The target was a helix-turn-helix transcriptional regulator from Actinomycetes.

Target sequence: MSIEPSWRVCPDEITPSHVCPTETAAHHAARLLAQGPGRDWRLRDLANLVHLSTSQLGRAFSQSFGMPPMRYLAHVRAHRLAELLVETDLPIGVAMTRVGWRNRGHAARQFTAIIGVSPSAYRLTATQRASLKCPCCGQRSELPR

Starting minibinder sequence: MSRAEQVLRALRAGRDLWEKDPPSSEIDRLLRNAAFYAFIFLQRNNISLRVNSDGSATIDASDPEARRAFDEFADRLRELLREYEEANR

Predicted starting complex, target first:
């Protein structure tokens, strides 16, 4: 590969984790959040892990991702919750705790704002689609019309 | 089009929407969510997406489990976008 090292810039370039010799602190922080959203993250702890002040991290993160780190975490949590709601039968409150949300009402509001529907509605739609087809053979119950 | 190219297209389609909060339409929300989902997935699994000089895309996932996970993810992303479009008609 003889391409210029443009892989470091997230919005225009997809970050190759170890192909770019200069991974930015913001990309490192985003990876930590994506890999462990259930952890009780505080901005200071995240900043310390990537060797920045909270102000430096906030600026670098907003420059790279268009939002502050703790808002980015809410998006990670929302998408992980959506996965759990489809892939498991965990009670919604348990799934919320698994992704790092402690307050059920707050979690539901954040999930709805990000995903566009409530957690229970999201799961209901997935359950209805699963019951329309046999997953092993593609056989489906069909209403003729 | 390859699975890597499908994921790259989703990332690009949603990229300019990351700064809009809230999204200005439901289709914008879909595209933003798809792009964010794809980007988080790549970060979570340490998967690199490489864009070649001819515009094609490949992934760098030497771990067979990561490659399999990427393939399943790409297929699920395509289905999710299709289902979302139907649900919002």
């Amino acid at each position: 590969m003889s391409i210029e090292p443009s892989w470091r810039v997230c919005p225009d370039e997809i970050t190759p984790s170890h192909v770019c010799p200069t991974e930015t602190a913001a990309h490192h922080a985003a990876r930590l959040l994506a890999q462990g959203p259930g952890r009780d993250w505080r901005l200071r702890d995240l900043a310390n892990l990537v060797h920045l002040s909270t102000s430096q991290l906030g600026r670098a993160f907003s420059q790279s991702f268009g939002m502050p780190p703790m808002r980015y975490l809410a998006h990670v949590r929302a998408h992980r919750l959506a996965e759990l709601l489809v892939e498991t039968d965990l009670p919604i409150g348990v799934a919320m705790t698994r992704v790092g949300w402690r307050n059920r009402g707050h979690a539901a509001r954040q999930f709805t704002a990000i995903i566009g529907v409530s957690p229970s509605a999201y799961r209901l739609t997935a359950t209805q689609r699963a019951s329309l087809k046999c997953p092993c053979c593609g056989q489906r119950s069909e209403l003729p019309r | 089009m390859s699975r890597a190219e499908q994921v790259l297209r989703a990332l690009r389609a949603g990229r300019d929407l990351w700064e809009k909060d809230p999204p200005s339409s439901e289709i914008d929300r879909l595209l933003r969510n798809a792009a964010f989902y794809a980007f988080i997935f790549l970060q979570r699994n340490n998967i690199s997406l490489r864009v070649n000089s001819d515009g094609s895309a490949t992934i760098d996932a030497s771990d067979p489990e990561a490659r399999r996970a990427f393939d399943e993810f790409a297929d699920r992303l395509r289905e999710l976008l299709r289902e979302y479009e139907e649900a919002n008609r």

All structures were predicted, and every statement about binding was computed from their interfaces rather than measured.

The binder variant Asp21Glu/Phe39Tyr/Arg44Tyr/Ser48Met ranked far worse than the starting design. Originally, binder Asp21 and Arg44 formed salt bridges with target Arg71 and Glu83, respectively, while Phe39 in binder helix 2 lay against target Phe65 and Tyr72. Tyrosine at position 44 could not supply a salt bridge, but the variant had no reliable placement, leaving the cause uncertain.

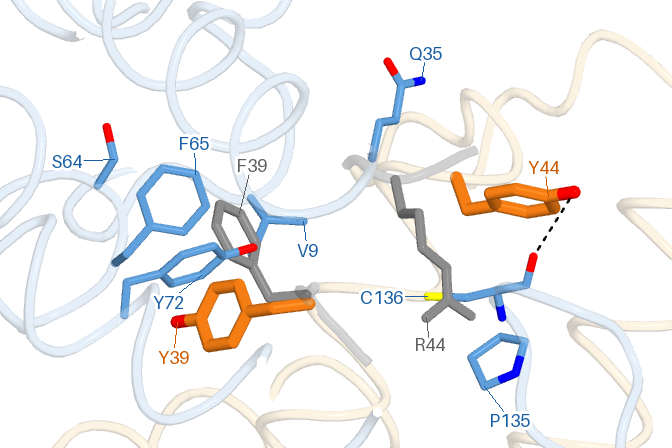
Phe39Tyr and Arg44Tyr, with old side chains in gray, new ones in orange and target residues, including Gln35, Phe65 and Tyr72, in blue. Dashes in these pictures mark polar contacts in a single prediction; a bond that most other predictions lack is treated as absent in the text.

Trp18Tyr/Gln43Ala/Ser48Ile/Glu83Arg was expected to be a much weaker binder. Binder Trp18 had grazed target Phe65, Gly66 and Met67, and the backbone of binder Gln43 had hydrogen-bonded to target Gln35. The new complex was too uncertain to show which contacts survived.

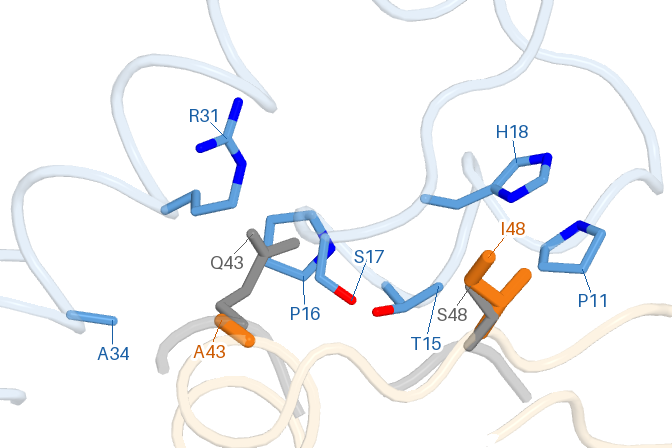
Gln43Ala and Ser48Ile with target His18, Arg31 and Ala34.

Arg32Leu/Asn33His/Tyr37Trp/Leu49Met was predicted to be strongly deleterious. In binder helix 2, Asn33 and Tyr37 had both rested against target His79, while hydrogen-bonding to the target's Ile114 backbone and Glu83, respectively. Larger side chains may have fitted poorly there, although no dependable arrangement emerged to confirm this.

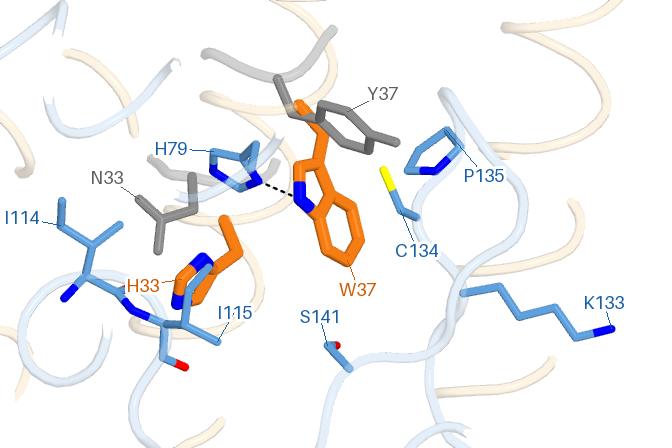
Tyr37Trp and Asn33His with target His79, Ile114 and Cys134.

Ser2Thr ranked about the same as the start, which remained the working design. Neither small hydroxyl side chain at this N-terminal loop position made a lasting contact with the target.

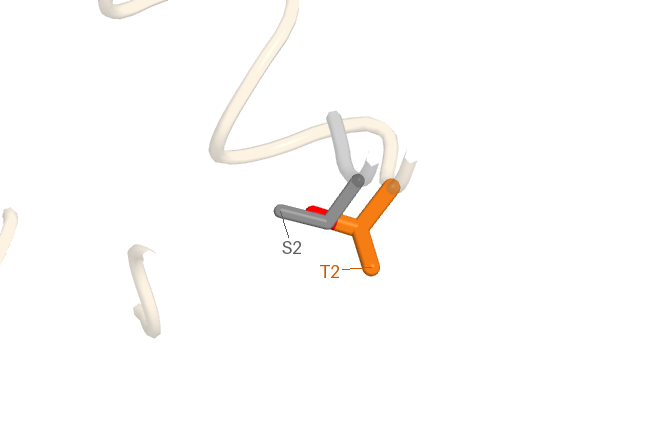
Ser2Thr, with no target residue close enough to draw.

Gln43Gly ranked worse. The hydrogen bond from this helix 2 position to target Gln35 used the binder backbone, so glycine could in principle have kept it. The variant could not be placed reliably, and the contacts left the decline unexplained.

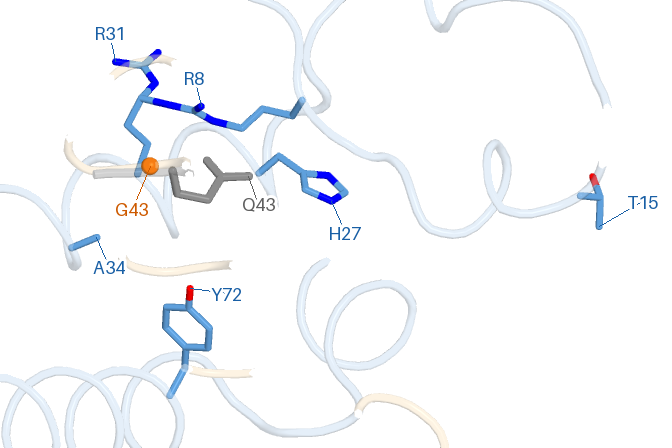
Gln43Gly with target His27, Arg31 and Ala34.

Ser53Asp was predicted to be neutral. It added a negative charge to a binder loop, at a position that engaged the target consistently in neither form.

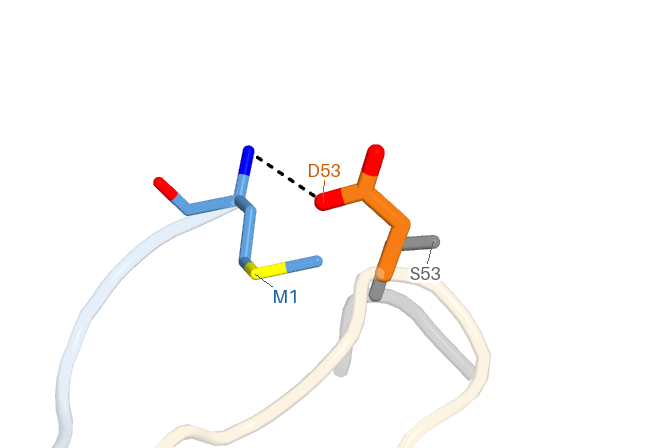
Ser53Asp with target Met1.

With Glu86Asp, the ranking was essentially unchanged. The mutation shortened an acidic side chain in binder helix 3 that had no regular target partner. The binder shifted and its Phe39 lost contact with target Tyr72, at no evident cost.

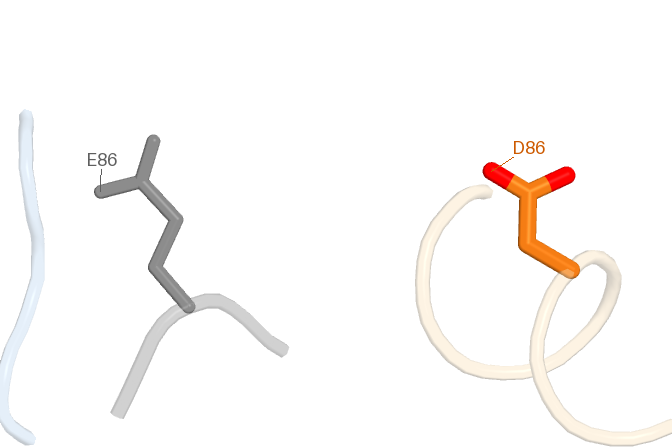
Glu86Asp, with the old binder overlaid on the new pose and no target residue in range.

Phe36Met/Phe39Trp/Gln43Gly/Asp63Ser was expected to be a much stronger binder and became the working design. The flexible binder Met36 kept target Tyr72 and His75 as partners and exchanged His79 for Met67. The larger ring of binder Trp39 retained target Phe65 and Tyr72 and also reached His27. Binder Gly43 preserved the backbone hydrogen bond to target Gln35, while loop position 63 remained unengaged.

As the binder repositioned, its Arg15 gained packing against target Gln63 and Phe65, and its Trp18 against target Gly66, while its Arg29 and Asn33 lost contacts. A better fit around target Tyr72 was a plausible explanation, but no mutation could be credited individually, and Gln43Gly alone had ranked worse.

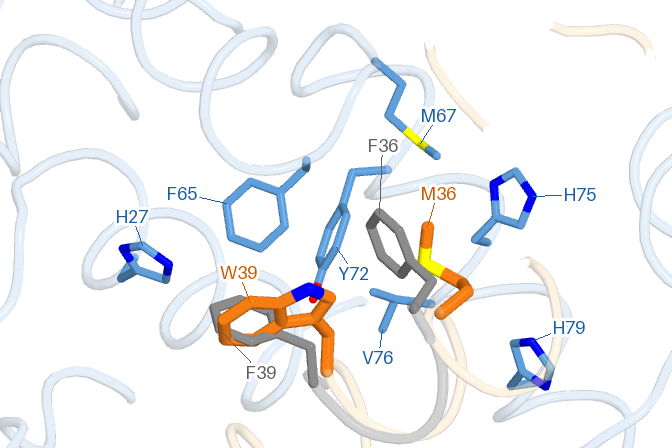
Phe39Trp and Phe36Met with target His27, Phe65, Met67, Tyr72 and His75.

Trp18Phe/Ser48Ile/Val51Ser/Asn52His ranked worse than this new working design. In binder helix 1, Phe18 still met target Gly66, Met67 and His75 but no longer reached Arg71. The mutated strand positions made little or no contact. The smaller ring may have contributed, as may the loss of packing between binder Met36 and target Met67.

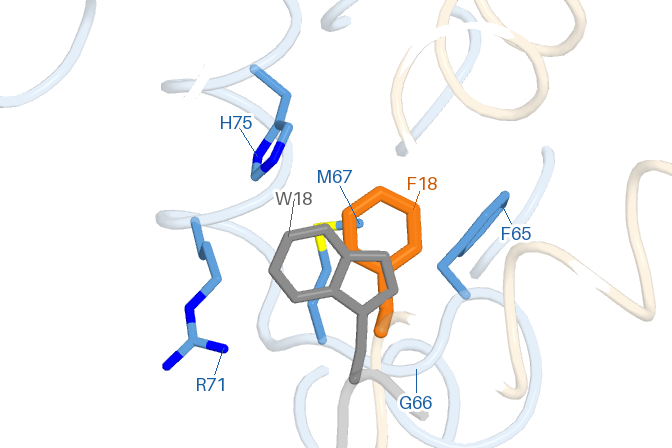
Trp18Phe with target Gly66, Met67, Arg71 and His75.

Leu80Ala was predicted to be strongly deleterious. Neither residue at this helix 3 position held a target contact, yet the binder moved and its Arg15 and Trp18 lost their recently gained packing. Leucine may have supported the binder's own fold, and thereby the position of helix 1.

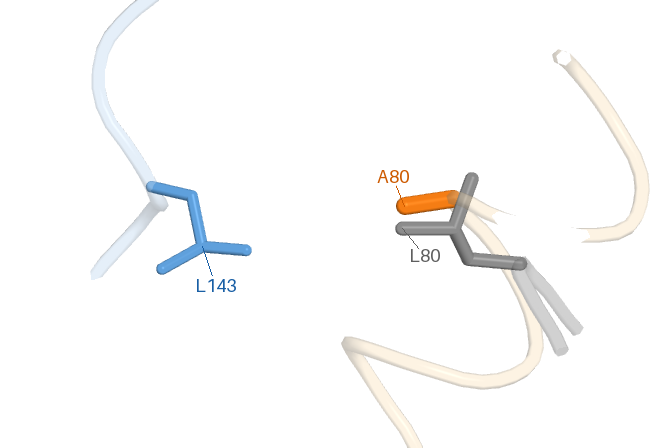
Leu80Ala with target Leu143.

Arg44Leu ranked far worse. Binder Arg44 had lain against target Ala34 and paired with Glu83, despite the nearby positive charge of target Arg80. Leucine only brushed target Ala34 and Arg80, suggesting that the salt bridge and packing outweighed any relief from repulsion.

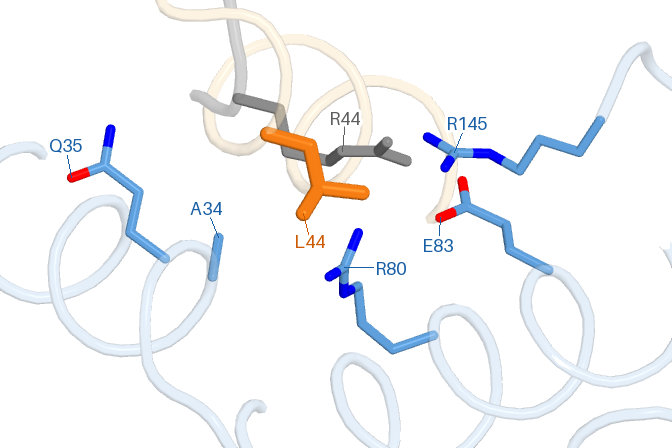
Arg44Leu with target Ala34, Arg80 and Glu83.

Arg15Gln/Arg44Ile/Ser53Met/Leu80Phe was expected to be a much weaker binder. Binder Gln15 replaced packing along target Gln63 to Phe65 with a hydrogen bond to the Ser64 backbone. Binder Ile44 kept target Ala34 but lost the salt bridge. New contacts, including binder Met53 with target Val9 and binder Phe80 with target Leu132 and Pro135, apparently did not compensate.

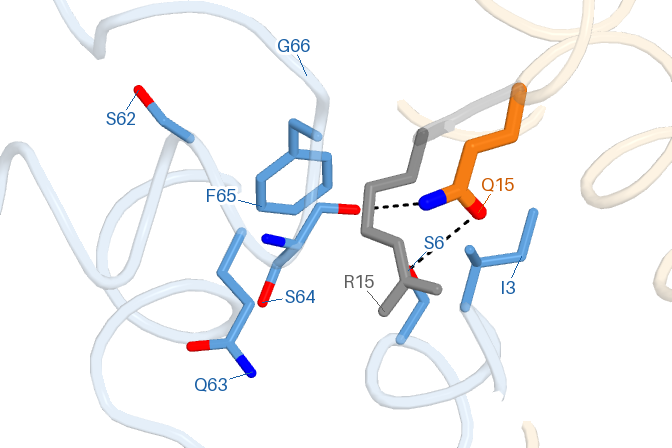
Arg15Gln with target Gln63, Ser64 and Phe65.

Arg15Glu/Glu19Asp/Arg44Lys/Ile47Leu ranked far worse. It reversed the charge at binder position 15, which had lain along target Gln63 to Phe65, and shortened the basic side chain that had reached target Glu83. Without a trustworthy model of the complex, these effects could not be assessed.

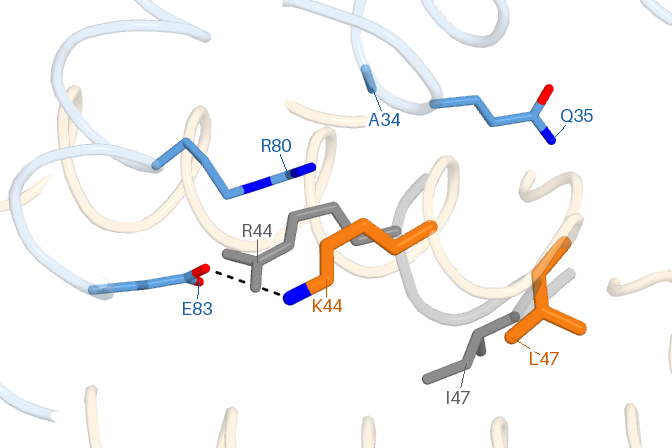
Arg44Lys and Ile47Leu with target Ala34, Gln35, Arg80 and Glu83.

Ile47Trp was predicted to be highly deleterious. This binder loop position had no persistent target partner before or after, although binder Arg15 lost target Gln63. The bulky ring may have disturbed the loop following helix 2, but the contacts did not explain so large a decline.

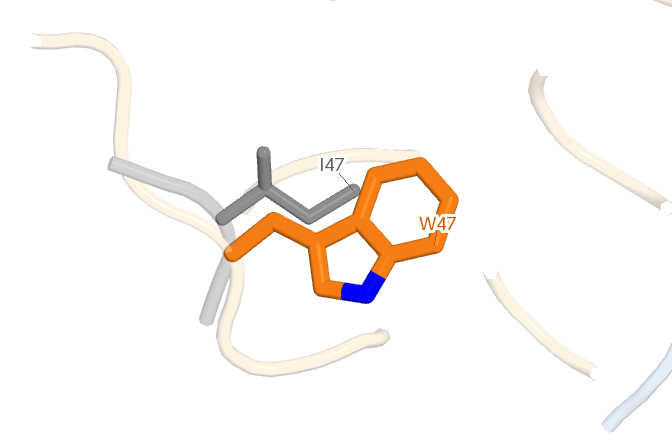
Ile47Trp, with no target residue near enough to show.

Tyr37His was predicted to be beneficial and was carried into the working design. Tyrosine had simply rested against target His79, whereas histidine also hydrogen-bonded to it and met Cys134, Cys137 and Gln139 in a target loop. Binder Leu30 gained contact with target Cys137, and binder Asn33 packed against target Cys136 and hydrogen-bonded to its backbone. The compact, polar ring probably let that loop settle against helix 2.

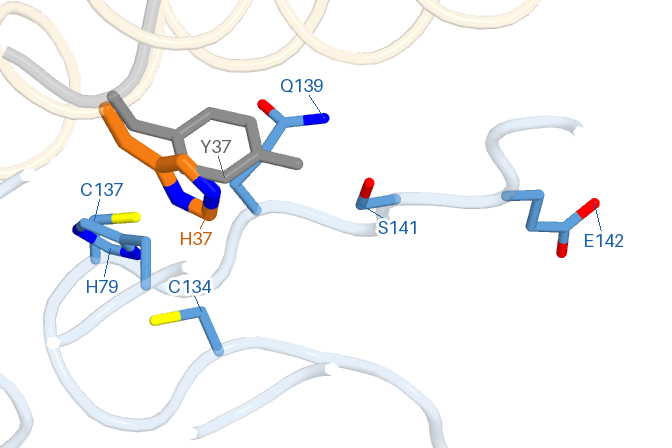
Tyr37His with target His79, Cys134, Cys137 and Gln139.

Ser48Ile ranked worse than the design carrying His37. At this binder strand position, serine had no stable target contact and isoleucine only skimmed target Arg31. Binder Asn33 meanwhile lost target Cys137, so the added hydrophobic bulk seemed to gain little while loosening contact with the target loop.

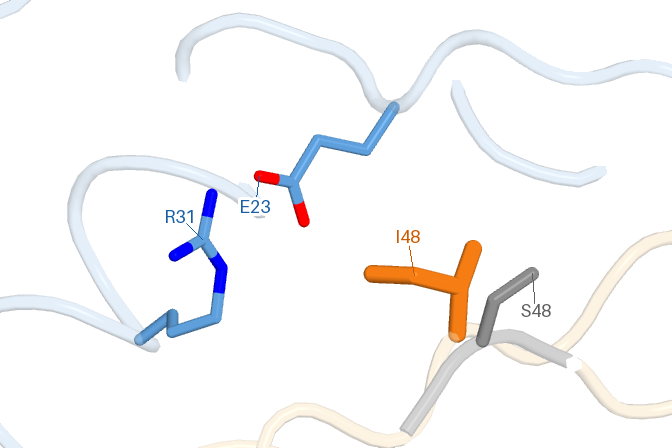
Ser48Ile with target Glu23 and Arg31, the old binder overlaid on the new pose.

Arg15Trp/Phe41Gln/Ser48Tyr/Leu49Phe was expected to be a much weaker binder. Binder position 15 traded a salt bridge with target Glu4 for other N-terminal contacts, and position 41 lost its hydrophobic packing with target Leu143. Binder Tyr48 and the Phe49 backbone formed new hydrogen bonds around target Arg8, but binder Trp18 lost target Gly66, Met67 and Arg71. The strand contacts appeared to come at the expense of the helical interface.

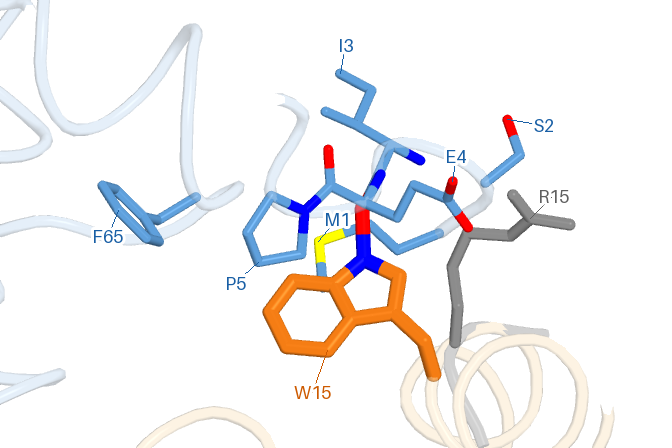
Arg15Trp with target Met1 to Pro5 and Phe65, the old binder overlaid on the new pose.

Asp60Glu was predicted to be deleterious. Neither acid in binder strand 2 engaged the target steadily, but the binder shifted and its His37 lost target Cys134 and Cys137, suggesting an indirect effect.

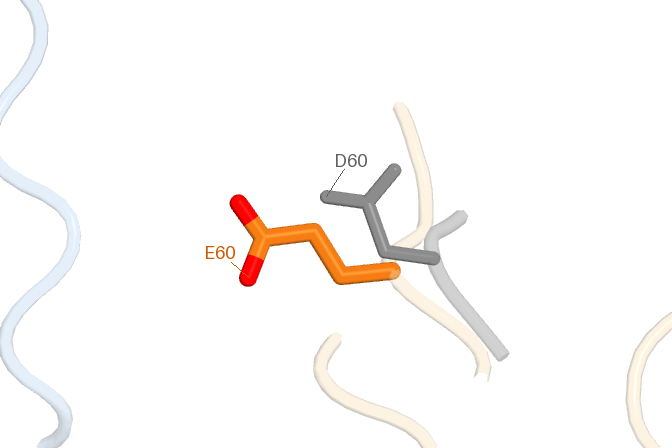
Asp60Glu, with the old binder overlaid on the new pose and no target residue in range.

Glu19Asp/Ile47Lys/Leu49Tyr/Asp60Asn ranked far worse. Of these binder residues, only Glu19 had lightly touched the target, at Ser62 and Gly66. More polar side chains at positions 47 and 49 may have unsettled the binder's own packing, but the complex was too poorly defined to tell.

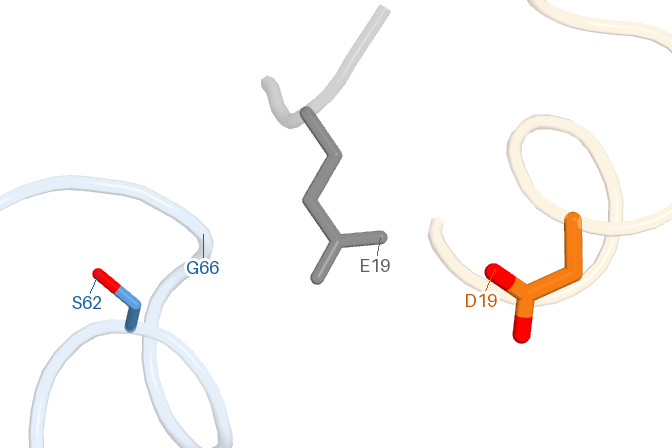
Glu19Asp with target Ser62 and Gly66, the variant overlaid on the earlier design's pose.

The best design overall carried Phe36Met/Tyr37His/Phe39Trp/Gln43Gly/Asp63Ser. It ranked far better than the start, and its interface was predicted with confidence.

Final sequence: MSRAEQVLRALRAGRDLWEKDPPSSEIDRLLRNAAMHAWIFLGRNNISLRVNSDGSATIDASSPEARRAFDEFADRLRELLREYEEANR

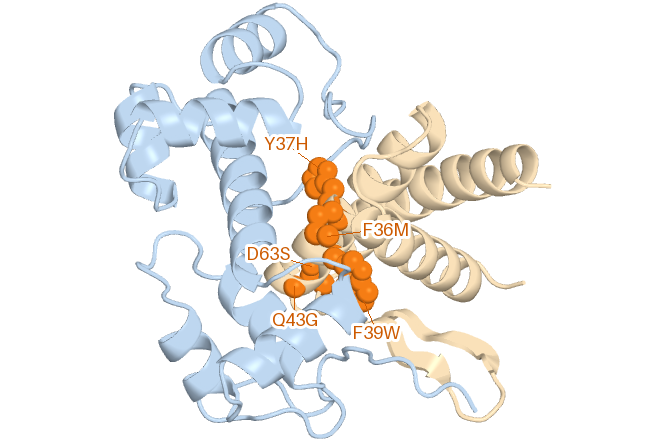
The final complex, with the target in pale blue, the binder in pale orange and side chains that differ from the start as orange spheres.

Against this target, the predictions favored an interface carried by binder helix 2, with hydrophobic Met36, Trp39 and Ile40 covering the surface around target Tyr72. They preferred a compact, hydrogen-bonding histidine at binder position 37, between target His79 and the cysteine-rich loop, and arginine at position 44 to pair with target Glu83. Binder Phe41 supplied a nonpolar partner for target Leu143, while binder Asn46 and the Gly43 backbone hydrogen-bonded to target Gln35. In and just after helix 1, the favored binder kept the broad Trp18 ring against target Gly66, Met67, Arg71 and His75, with its charged Arg15 and Asp21 opposite target Glu4 and Arg71.

The predictions disfavored aliphatic replacements for binder Arg44, isoleucine at position 48, and combinations that gained peripheral contacts while giving up helical ones. They also argued for keeping binder Ile47, Asp60 and Leu80, where single mutations ranked worse even though none of these residues held a steady contact with the target.